# Redesigning a minibinder against the response regulator Rcp1

The surface this binder covered on Rcp1, a response regulator from Cytophagales, ran from one helix across a neighbouring strand to a second helix and the C-terminal tail. It offered exposed tyrosines and aliphatic side chains, with positive charges at the edges.

Target sequence: MKNNFRNSKLLVIEDNSDHRFFIEKAMKTCLSEVSAIHMSTEQQAIAYMDSCLYQEWDLPTLILLDLYLPNRENGWRILEHIRQMPTPINQIPIVMLSYSNQRDDIAEAYQKGISSYLVKPTHEEEWVSYFQKLRSYWWETVTLPKMRFSF

Starting binder, 87 residues: SPLSGLPLPPGITEEEFLAEAREQAREEVERFRAEGRDVESEEFLKELRDEATEWVLDRFPSDDPNYAFFSAPYIDLYFSLLREELQ

The predicted pose of the binder on its target:
């Protein structure tokens, strides 16, 4: 196991109980080393993130954020709130996981500073595949190679 | 390597991928120059990043987890190539 698993937490912000169940099941299958924290509302998510100001030792490694919670304005407010918080909280990677494949939603999310946008799978068995790739990238791979642009 | 640690689409080398990306960036910049845009404005830079986002989304579908997790690094790459061509 890489050291990236030590004390790792995944914050999941998702209001759909079926999707939360699929996420929990996928994590048990292929990401059992990582603790999950579930928030189902914008208010809960913001309160949790604000509490992180006093617990910088115990920040989430990654945030999974649904855009529609139940409206996309909820997701945008959460994203903007996190990105306006002090460093290092404003640098926590955010993966947006949403049913929306609309180009305007995806482009807006990247402009607001997400790390990745994934369209939710339509079949239960695909959730494990998604989380296997999430594990591979965020917990088994080192940091993103920003320095590769120095030609 | 500019792409160290990132997956490439099947059937293409890193050199081929970068060559294609640079050619497309050059063509896009020629279009911007013909439009007479203020290339130093914040509004233009936001539009340029939106162009880079669209370029990546055409090549790395958001419903394929093998590639979707790498969208941000590829957006940064293409954005950098566009800015280099604007020099």
């Amino acid at each position: 196991m890489k050291n990236n698993f030590r004390n790792s937490k995944l914050l999941v912000i998702e209001d759909n109980s079926d999707h939360r169940f699929f996420i929990e099941k996928a994590m048990k299958t292929c990401l059992s080393e990582v603790s999950a924290i579930h928030m189902s509302t914008e208010q809960q998510a913001i309160a949790y993130m604000d509490s992180c100001l006093y617990q910088e030792w115990d920040l989430p490694t990654l945030i999974l954020l649904d855009l529609y919670l139940p409206n996309r304005e909820n997701g945008w407010r959460i994203l903007e709130h996190i990105r306006q918080m002090p460093t290092p909280i404003n640098q926590i990677p955010i993966v947006m996981l949403s049913y929306s494949n609309q180009r305007d939603d995806i482009a807006e999310a990247y402009q607001k500073g997400i790390s990745s946008y994934l369209v939710k799978p339509t079949h239960e068995e695909e959730w494990v595949s998604y989380f296997q790739k999430l594990r591979s990238y965020w917990w088994e791979t080192v940091t993103l190679p920003k320095m590769r642009f120095s030609f | 390597s500019p792409l160290s640690g990132l997956p490439l689409p099947p059937g293409i080398t890193e050199e081929e991928f970068l060559a294609e990306a640079r050619e497309q960036a050059r063509e896009e910049v020629e279009r911007f120059r013909a439009e007479g845009r203020d290339v130093e404005s914040e509004e233009f830079l936001k539009e340029l990043r939106d162009e880079a986002t669209e370029w990546v989304l055409d090549r790395f579908p958001s419903d394929d987890p093998n590639y979707a997790f790498f969208s941000a690094p590829y957006i940064d790459l293409y954005f950098s190539l566009l800015r280099e061509e604007l020099q």

In the starting model, binder helix 2 lay against the target's first helix in this patch, with E54 and D58 forming salt bridges to target R103 and L57 packing against R103 and I106. Binder helix 3 put F69 among target L118, K133, L134 and Y137, while S71, A72 and I75 gathered around target Y110.

A script chose the swaps, and each design was built on the running best and compared with it. The structures and the effects on binding are all computed, so take them as plausible estimates that nobody has measured.

## Y74→S

Predicted affinity decreased sharply with Y74→S. This tyrosine in binder helix 3 had no consistent contact with the target, yet the serine variant could not be placed reliably. The contacts don't explain that, though the ring may have supported the binder's own fold.

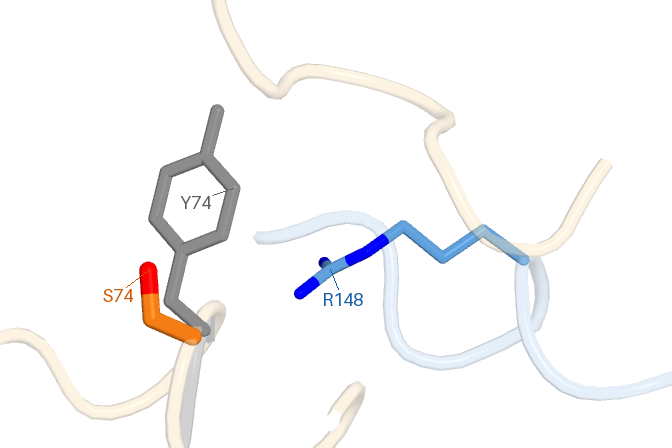
Y74→S overlaid on the earlier pose near target R148, with the old side chain gray, the new one orange and target residues blue, as in all the close-ups. Each close-up shows one of several predicted models, with close polar atoms joined by dashes; the text counts only contacts that most of the models share.

## A68→R

A68→R was predicted to bind much worse. The small alanine in helix 3 had rested against L118 on the target's strand, and with arginine there was no trustworthy model of the complex. A long, charged side chain probably had too little room against that hydrophobic spot.

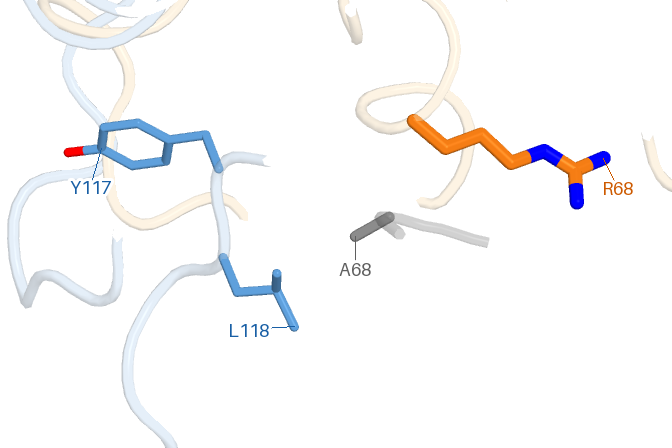
A68→R overlaid on the earlier pose, with target Y117 and L118.

## A72→G

With A72→G, predicted affinity increased, and this design became the running best. The alanine in helix 3 had packed against target Y110 and S115, whereas glycine made a backbone hydrogen bond to Y110.

The pose shifted too. Binder F69 gained a backbone-to-backbone hydrogen bond with target Y117, binder L6 reached target Y137, and binder D50 met target Q111, while binder P65 left target K133. Glycine usually costs a helix some stability, but removing the methyl group plausibly let this one settle close enough for its backbone to bond.

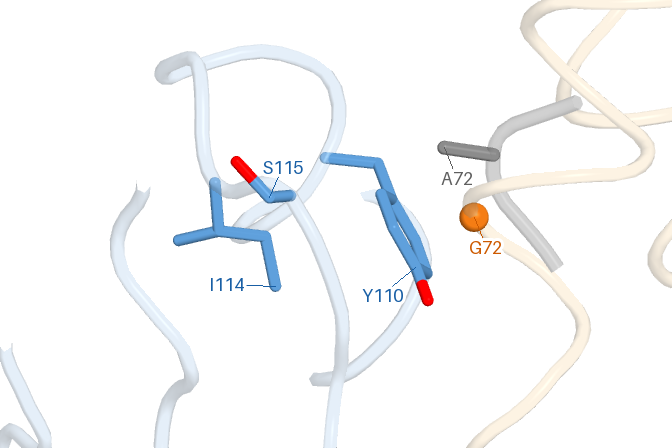
A72→G with target Y110, I114 and S115.

## P2→I

Swapping P2→I brought a large decrease in predicted affinity. The proline, in the binder's N-terminal loop, had only grazed target L144, and the isoleucine variant found no dependable pose. So faint a contact hardly accounts for the result; proline's rigidity may have helped shape the loop.

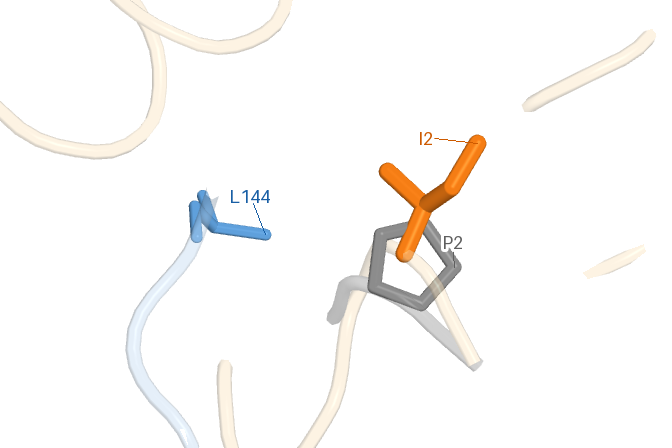
P2→I overlaid on the earlier pose, with target L144.

## I75→L

The I75→L design was predicted to bind far worse. Isoleucine in helix 3 had leaned on the ring of target Y110, while leucine left the binder's placement uncertain. The two are equally large and similarly hydrophobic but branch at different carbons, which suggested that shape mattered here.

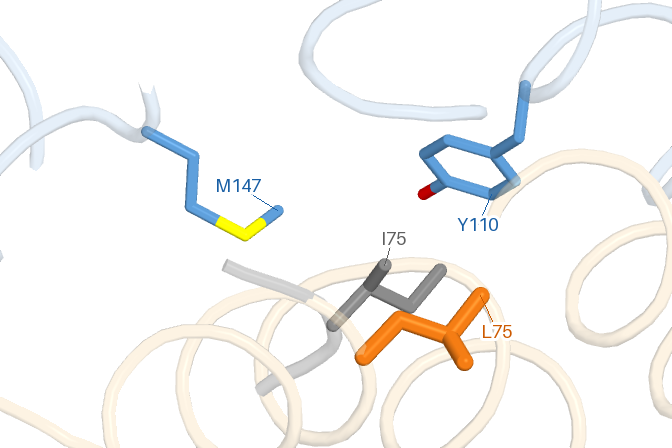
I75→L overlaid on the earlier pose, with target Y110 and M147.

## L3→F, L6→N, L57→P and D76→Y

Together, L3→F, L6→N, L57→P and D76→Y decreased predicted affinity greatly, and no reliable complex emerged. In the running best, loop residue L6 touched target Y137 and helix 2 residue L57 covered target I106 and A107. L3 in the loop and D76 in helix 3 had no lasting contacts. A proline that could disrupt helix 2 was an obvious suspect, but none of these swaps was isolated.

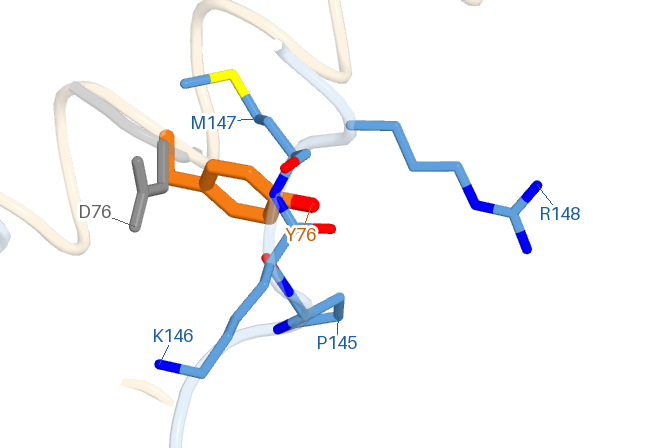
D76→Y overlaid on the earlier pose, with target P145, K146, M147 and R148.

## L6→E, L57→A, P73→L and F79→V

The combination of L6→E, L57→A, P73→L and F79→V was predicted to bind much worse, with no convincing binding mode. L6 and helix 3 residue P73 had both met target Y137, and P73 also reached L144. Charging L6 and shortening L57 could each have removed hydrophobic packing, while F79, which had no steady target contact, may have mattered within the binder. Their shares could not be separated.

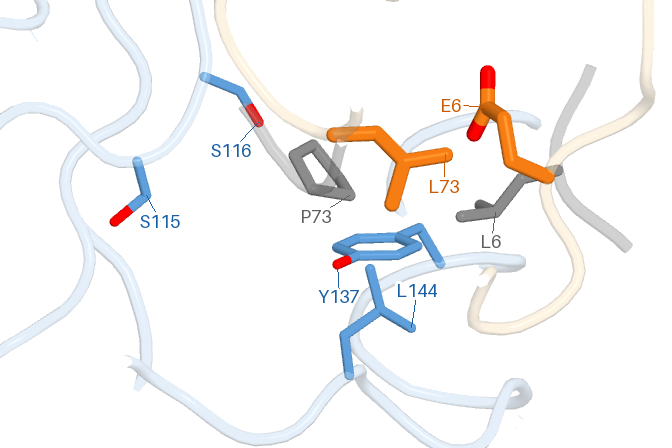
P73→L and L6→E overlaid on the earlier pose, with target S115, S116, Y137 and L144.

## I75→V

Predicted affinity fell steeply with I75→V, and the complex could not be modelled with confidence. Valine kept isoleucine's branching next to the backbone but was one carbon shorter. Read alongside the leucine result, this suggested that packing on target Y110 needed both the reach and the shape of isoleucine.

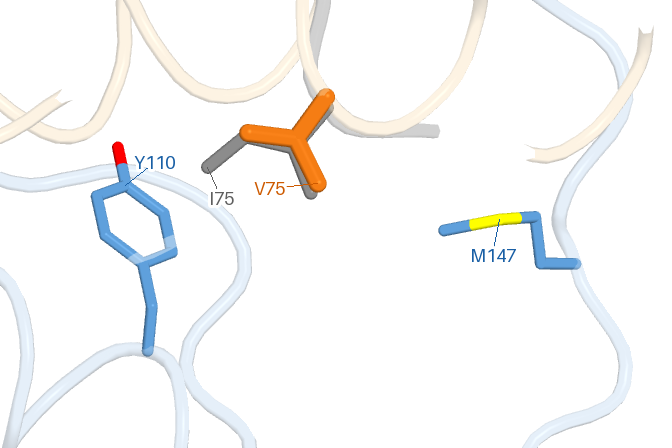
I75→V overlaid on the earlier pose, with target Y110 and M147.

## I75→T

I75→T was also predicted to bind far worse, without a well-defined pose. Threonine is shaped much like valine, with a hydroxyl in place of one methyl. It presumably shared valine's short reach and offered even less nonpolar surface to target Y110.

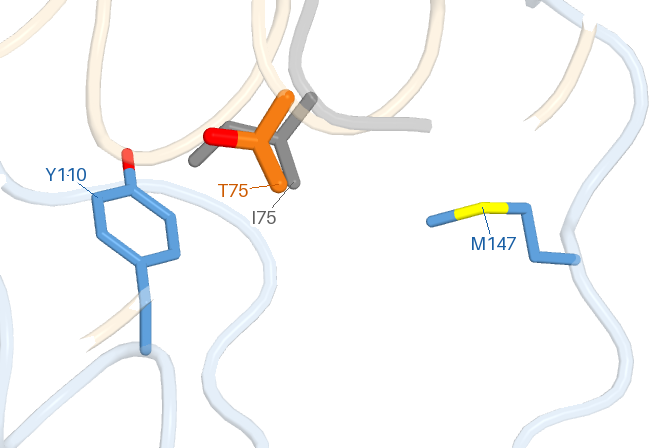
I75→T overlaid on the earlier pose, with target Y110 and M147.

## L57→D, D63→E, I75→S and R83→L

A large decrease in predicted affinity followed L57→D, D63→E, I75→S and R83→L, and the binder's position became unclear. D63 in the loop and R83 in helix 3 had not been holding on to the target. The other swaps put small polar groups where hydrophobic ones had covered target I106, A107 and Y110. That seemed the likelier cause, although this design could not single out any swap.

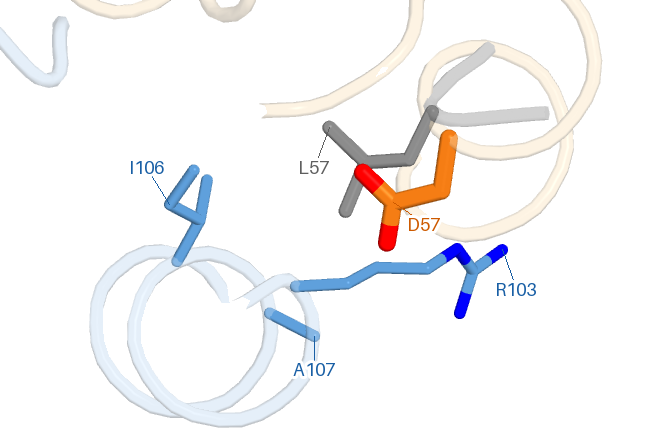
L57→D overlaid on the earlier pose, with target R103, I106 and A107.

## L57→K

On its own, L57→K was predicted to bind much worse and gave no credible pose. Lysine would have brought a positive charge to the nonpolar patch of target I106 and A107, close to target R103. Proline, alanine and aspartate had fared badly here only alongside other swaps, but all these results fitted a need for a sizeable hydrophobic side chain.

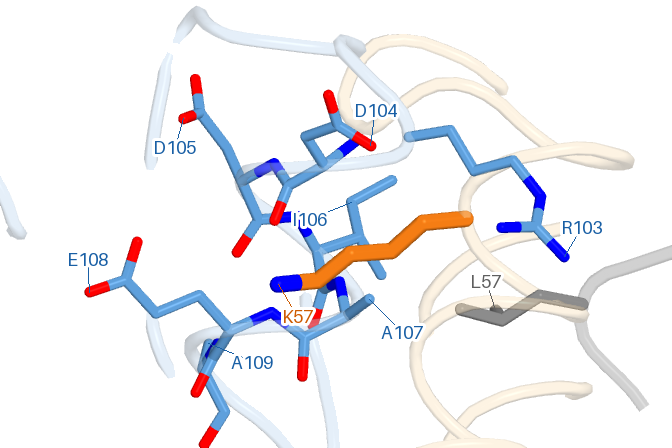
L57→K overlaid on the earlier pose, with the target stretch from R103 to A109.

## Y74→R

Y74→R decreased predicted affinity by a wide margin. As with serine, the binder could not be docked reliably, although the tyrosine had no regular partner on the target. Since both a small and a long replacement did poorly, the aromatic ring may have played a structural role that the interface contacts did not reveal.

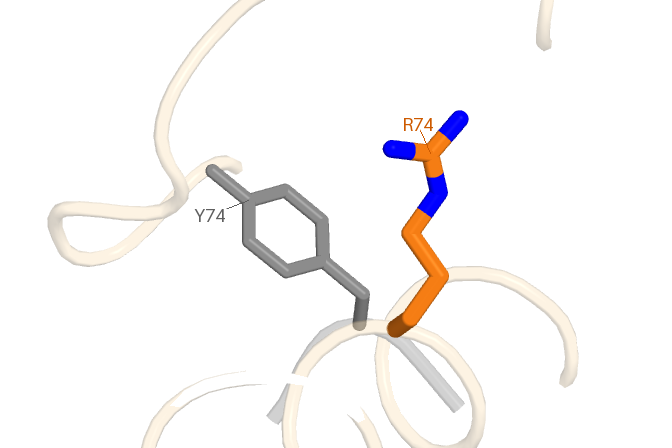
Y74→R overlaid on the earlier pose, with no target residue close enough to be drawn.

## E42→P

The binder was predicted to bind better with E42→P, which joined A72→G in the running best. Neither glutamate nor proline at this helix 2 position kept a contact with the target, so the effect was probably indirect, perhaps through a stiffer local backbone.

The pose moved, bringing binder T53 against target Q111 and giving binder E54 a hydrogen bond to the same glutamine. On the other side, binder N66 lost its hydrogen bond to target K133, and binder F69 came off target Y137.

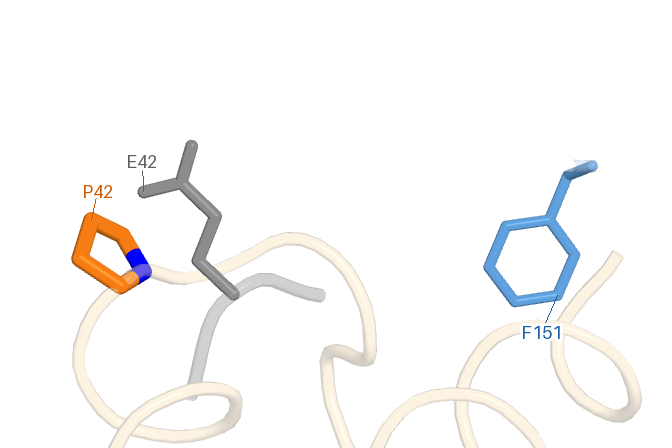
E42→P with target F151.

## E54→K

Predicted affinity decreased drastically with E54→K. The glutamate in helix 2 had made a salt bridge and a backbone hydrogen bond with target R103, as well as its hydrogen bond to Q111. The lysine variant had no reliable pose, most likely because reversing the charge turned attraction to R103 into repulsion.

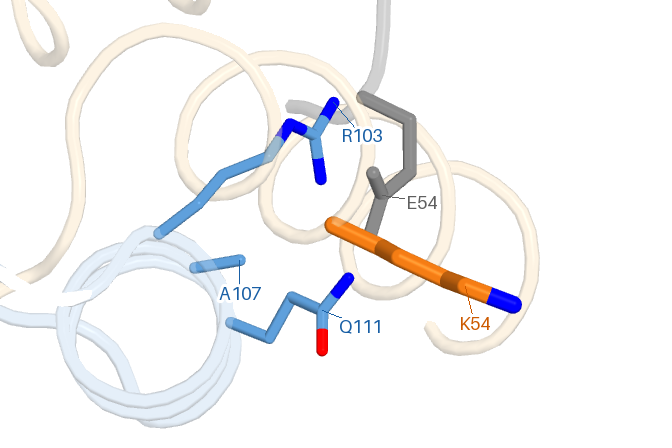
E54→K overlaid on the earlier pose, with target R103, A107 and Q111.

## S71→T

S71→T was predicted to bind far worse. Serine in helix 3 had sat against target Y110, and adding just a methyl group left the arrangement of the complex in doubt. Threonine may have crowded the ring, echoing the preference for less bulk at neighbouring position 72.

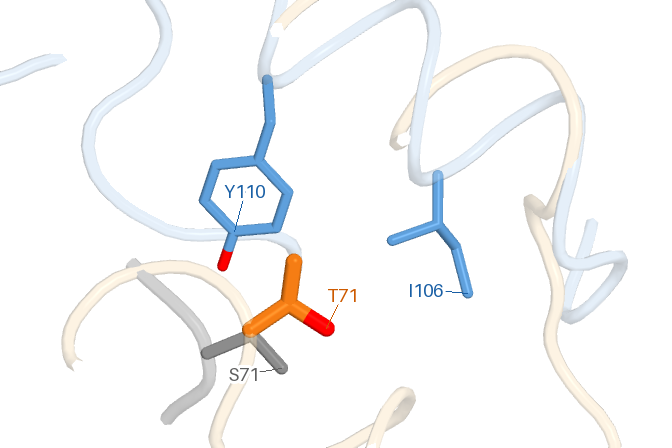
S71→T overlaid on the earlier pose, with target I106 and Y110.

## D50→E, D58→E, Y67→W and E84→W

With D50→E, D58→E, Y67→W and E84→W, predicted affinity decreased, and the swaps were not kept. In helix 2, E50 still packed on target Q111, but E58 only brushed target R103 where aspartate had formed a salt bridge. In helix 3, W67 gave up the tyrosine's packing against target R103 and I106, and position 84 made no steady contact either way.

Binder E54 also lost its backbone hydrogen bond to R103. The losses clustered around that arginine, suggesting that keeping the charge or aromatic character was not enough when the geometry changed, though no one swap could be blamed.

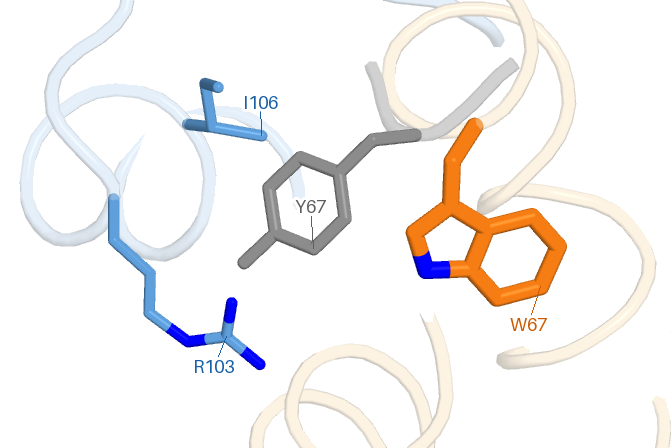
Y67→W with target R103 and I106.

## L6→I, K46→P, F69→T and R83→H

The design carrying L6→I, K46→P, F69→T and R83→H was predicted to bind much worse and lacked a dependable pose. F69 had packed against target K133 and L134, with backbone hydrogen bonds to S116 and Y117, and threonine could hardly have filled the ring's space. L6 had contacted target Y137, K46 in helix 2 had skimmed Q111, and R83 had no steady partner. Losing the ring and putting another proline in helix 2 were both plausible causes.

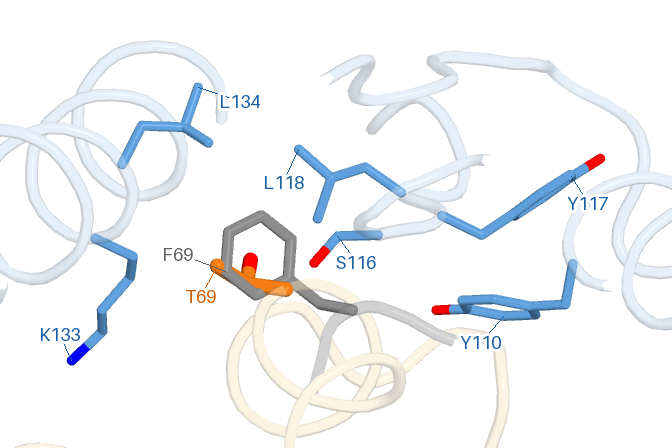
F69→T with target Y110, S116, Y117, L118, K133 and L134.

## Q24→N, P73→M, D76→Q and F79→Y

Predicted affinity increased with Q24→N, P73→M, D76→Q and F79→Y, and all four were carried forward. In helix 3, Q76 packed against P145 and M147 in the target's tail, where aspartate had made no lasting contact, and M73 kept the proline's contact with target Y137. Position 24 in helix 1 and position 79 remained without steady target contacts.

As the pose shifted, binder R49 reached target F151, binder S62 met target R103 and binder P65 met target V119, while binder Y67 left target I106. A longer, neutral glutamine may have suited the nonpolar tail, and methionine may have made helix 3 more regular, but the gain belonged to the set as a whole.

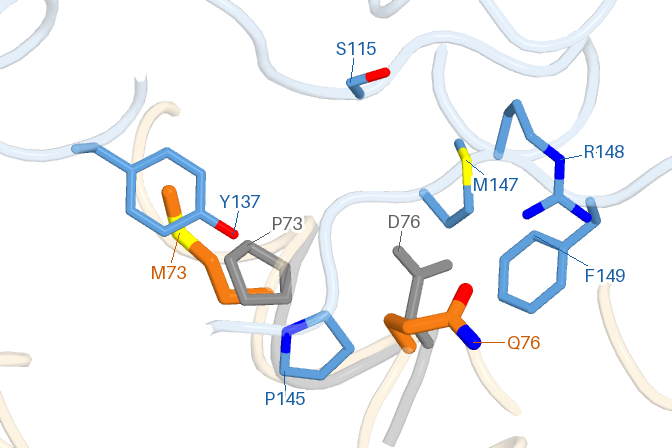
D76→Q and P73→M with target S115, Y137, P145, M147, R148 and F149.

## The final design

The overall best carried Q24→N, E42→P, A72→G, P73→M, D76→Q and F79→Y. It had a confidently modelled interface and was predicted to bind far better than the starting binder.

Final sequence: SPLSGLPLPPGITEEEFLAEARENAREEVERFRAEGRDVESPEFLKELRDEATEWVLDRFPSDDPNYAFFSGMYIQLYYSLLREELQ

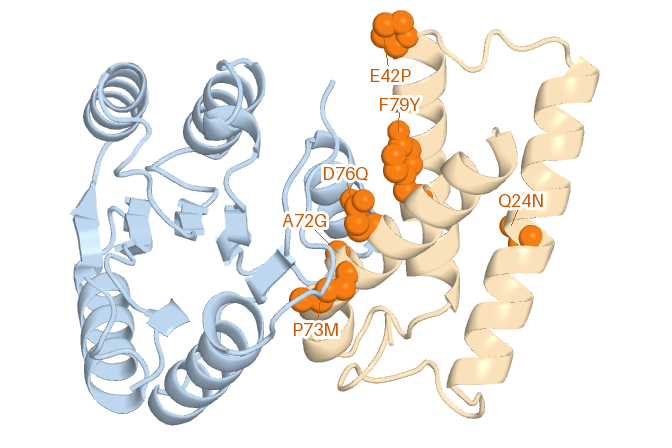
The whole final complex, with the target pale blue, the binder pale orange and side chains that differ from the start as orange spheres.

## What this target wants from a binder

The predictions favored a close fit around target Y110, with a small serine at binder position 71, glycine at 72 and isoleucine at 75. Even conservative swaps at 71 and 75 were costly, as was a bulky charge at 68.

Near target R103, they favored an acidic side chain at binder position 54 and a hydrophobic leucine at 57 over target I106 and A107. Lysine is one to avoid at either place.

Evidence from combined swaps was weaker, but supported keeping D58 paired with target R103 and F69 against target K133 and L134, its backbone bonded to the strand. It also supported M73 against target Y137 and a neutral Q76 against the tail.

Finally, the predictions favored keeping binder P2 and Y74 and having proline at 42, so a residue with little or no target contact should not be assumed free to change.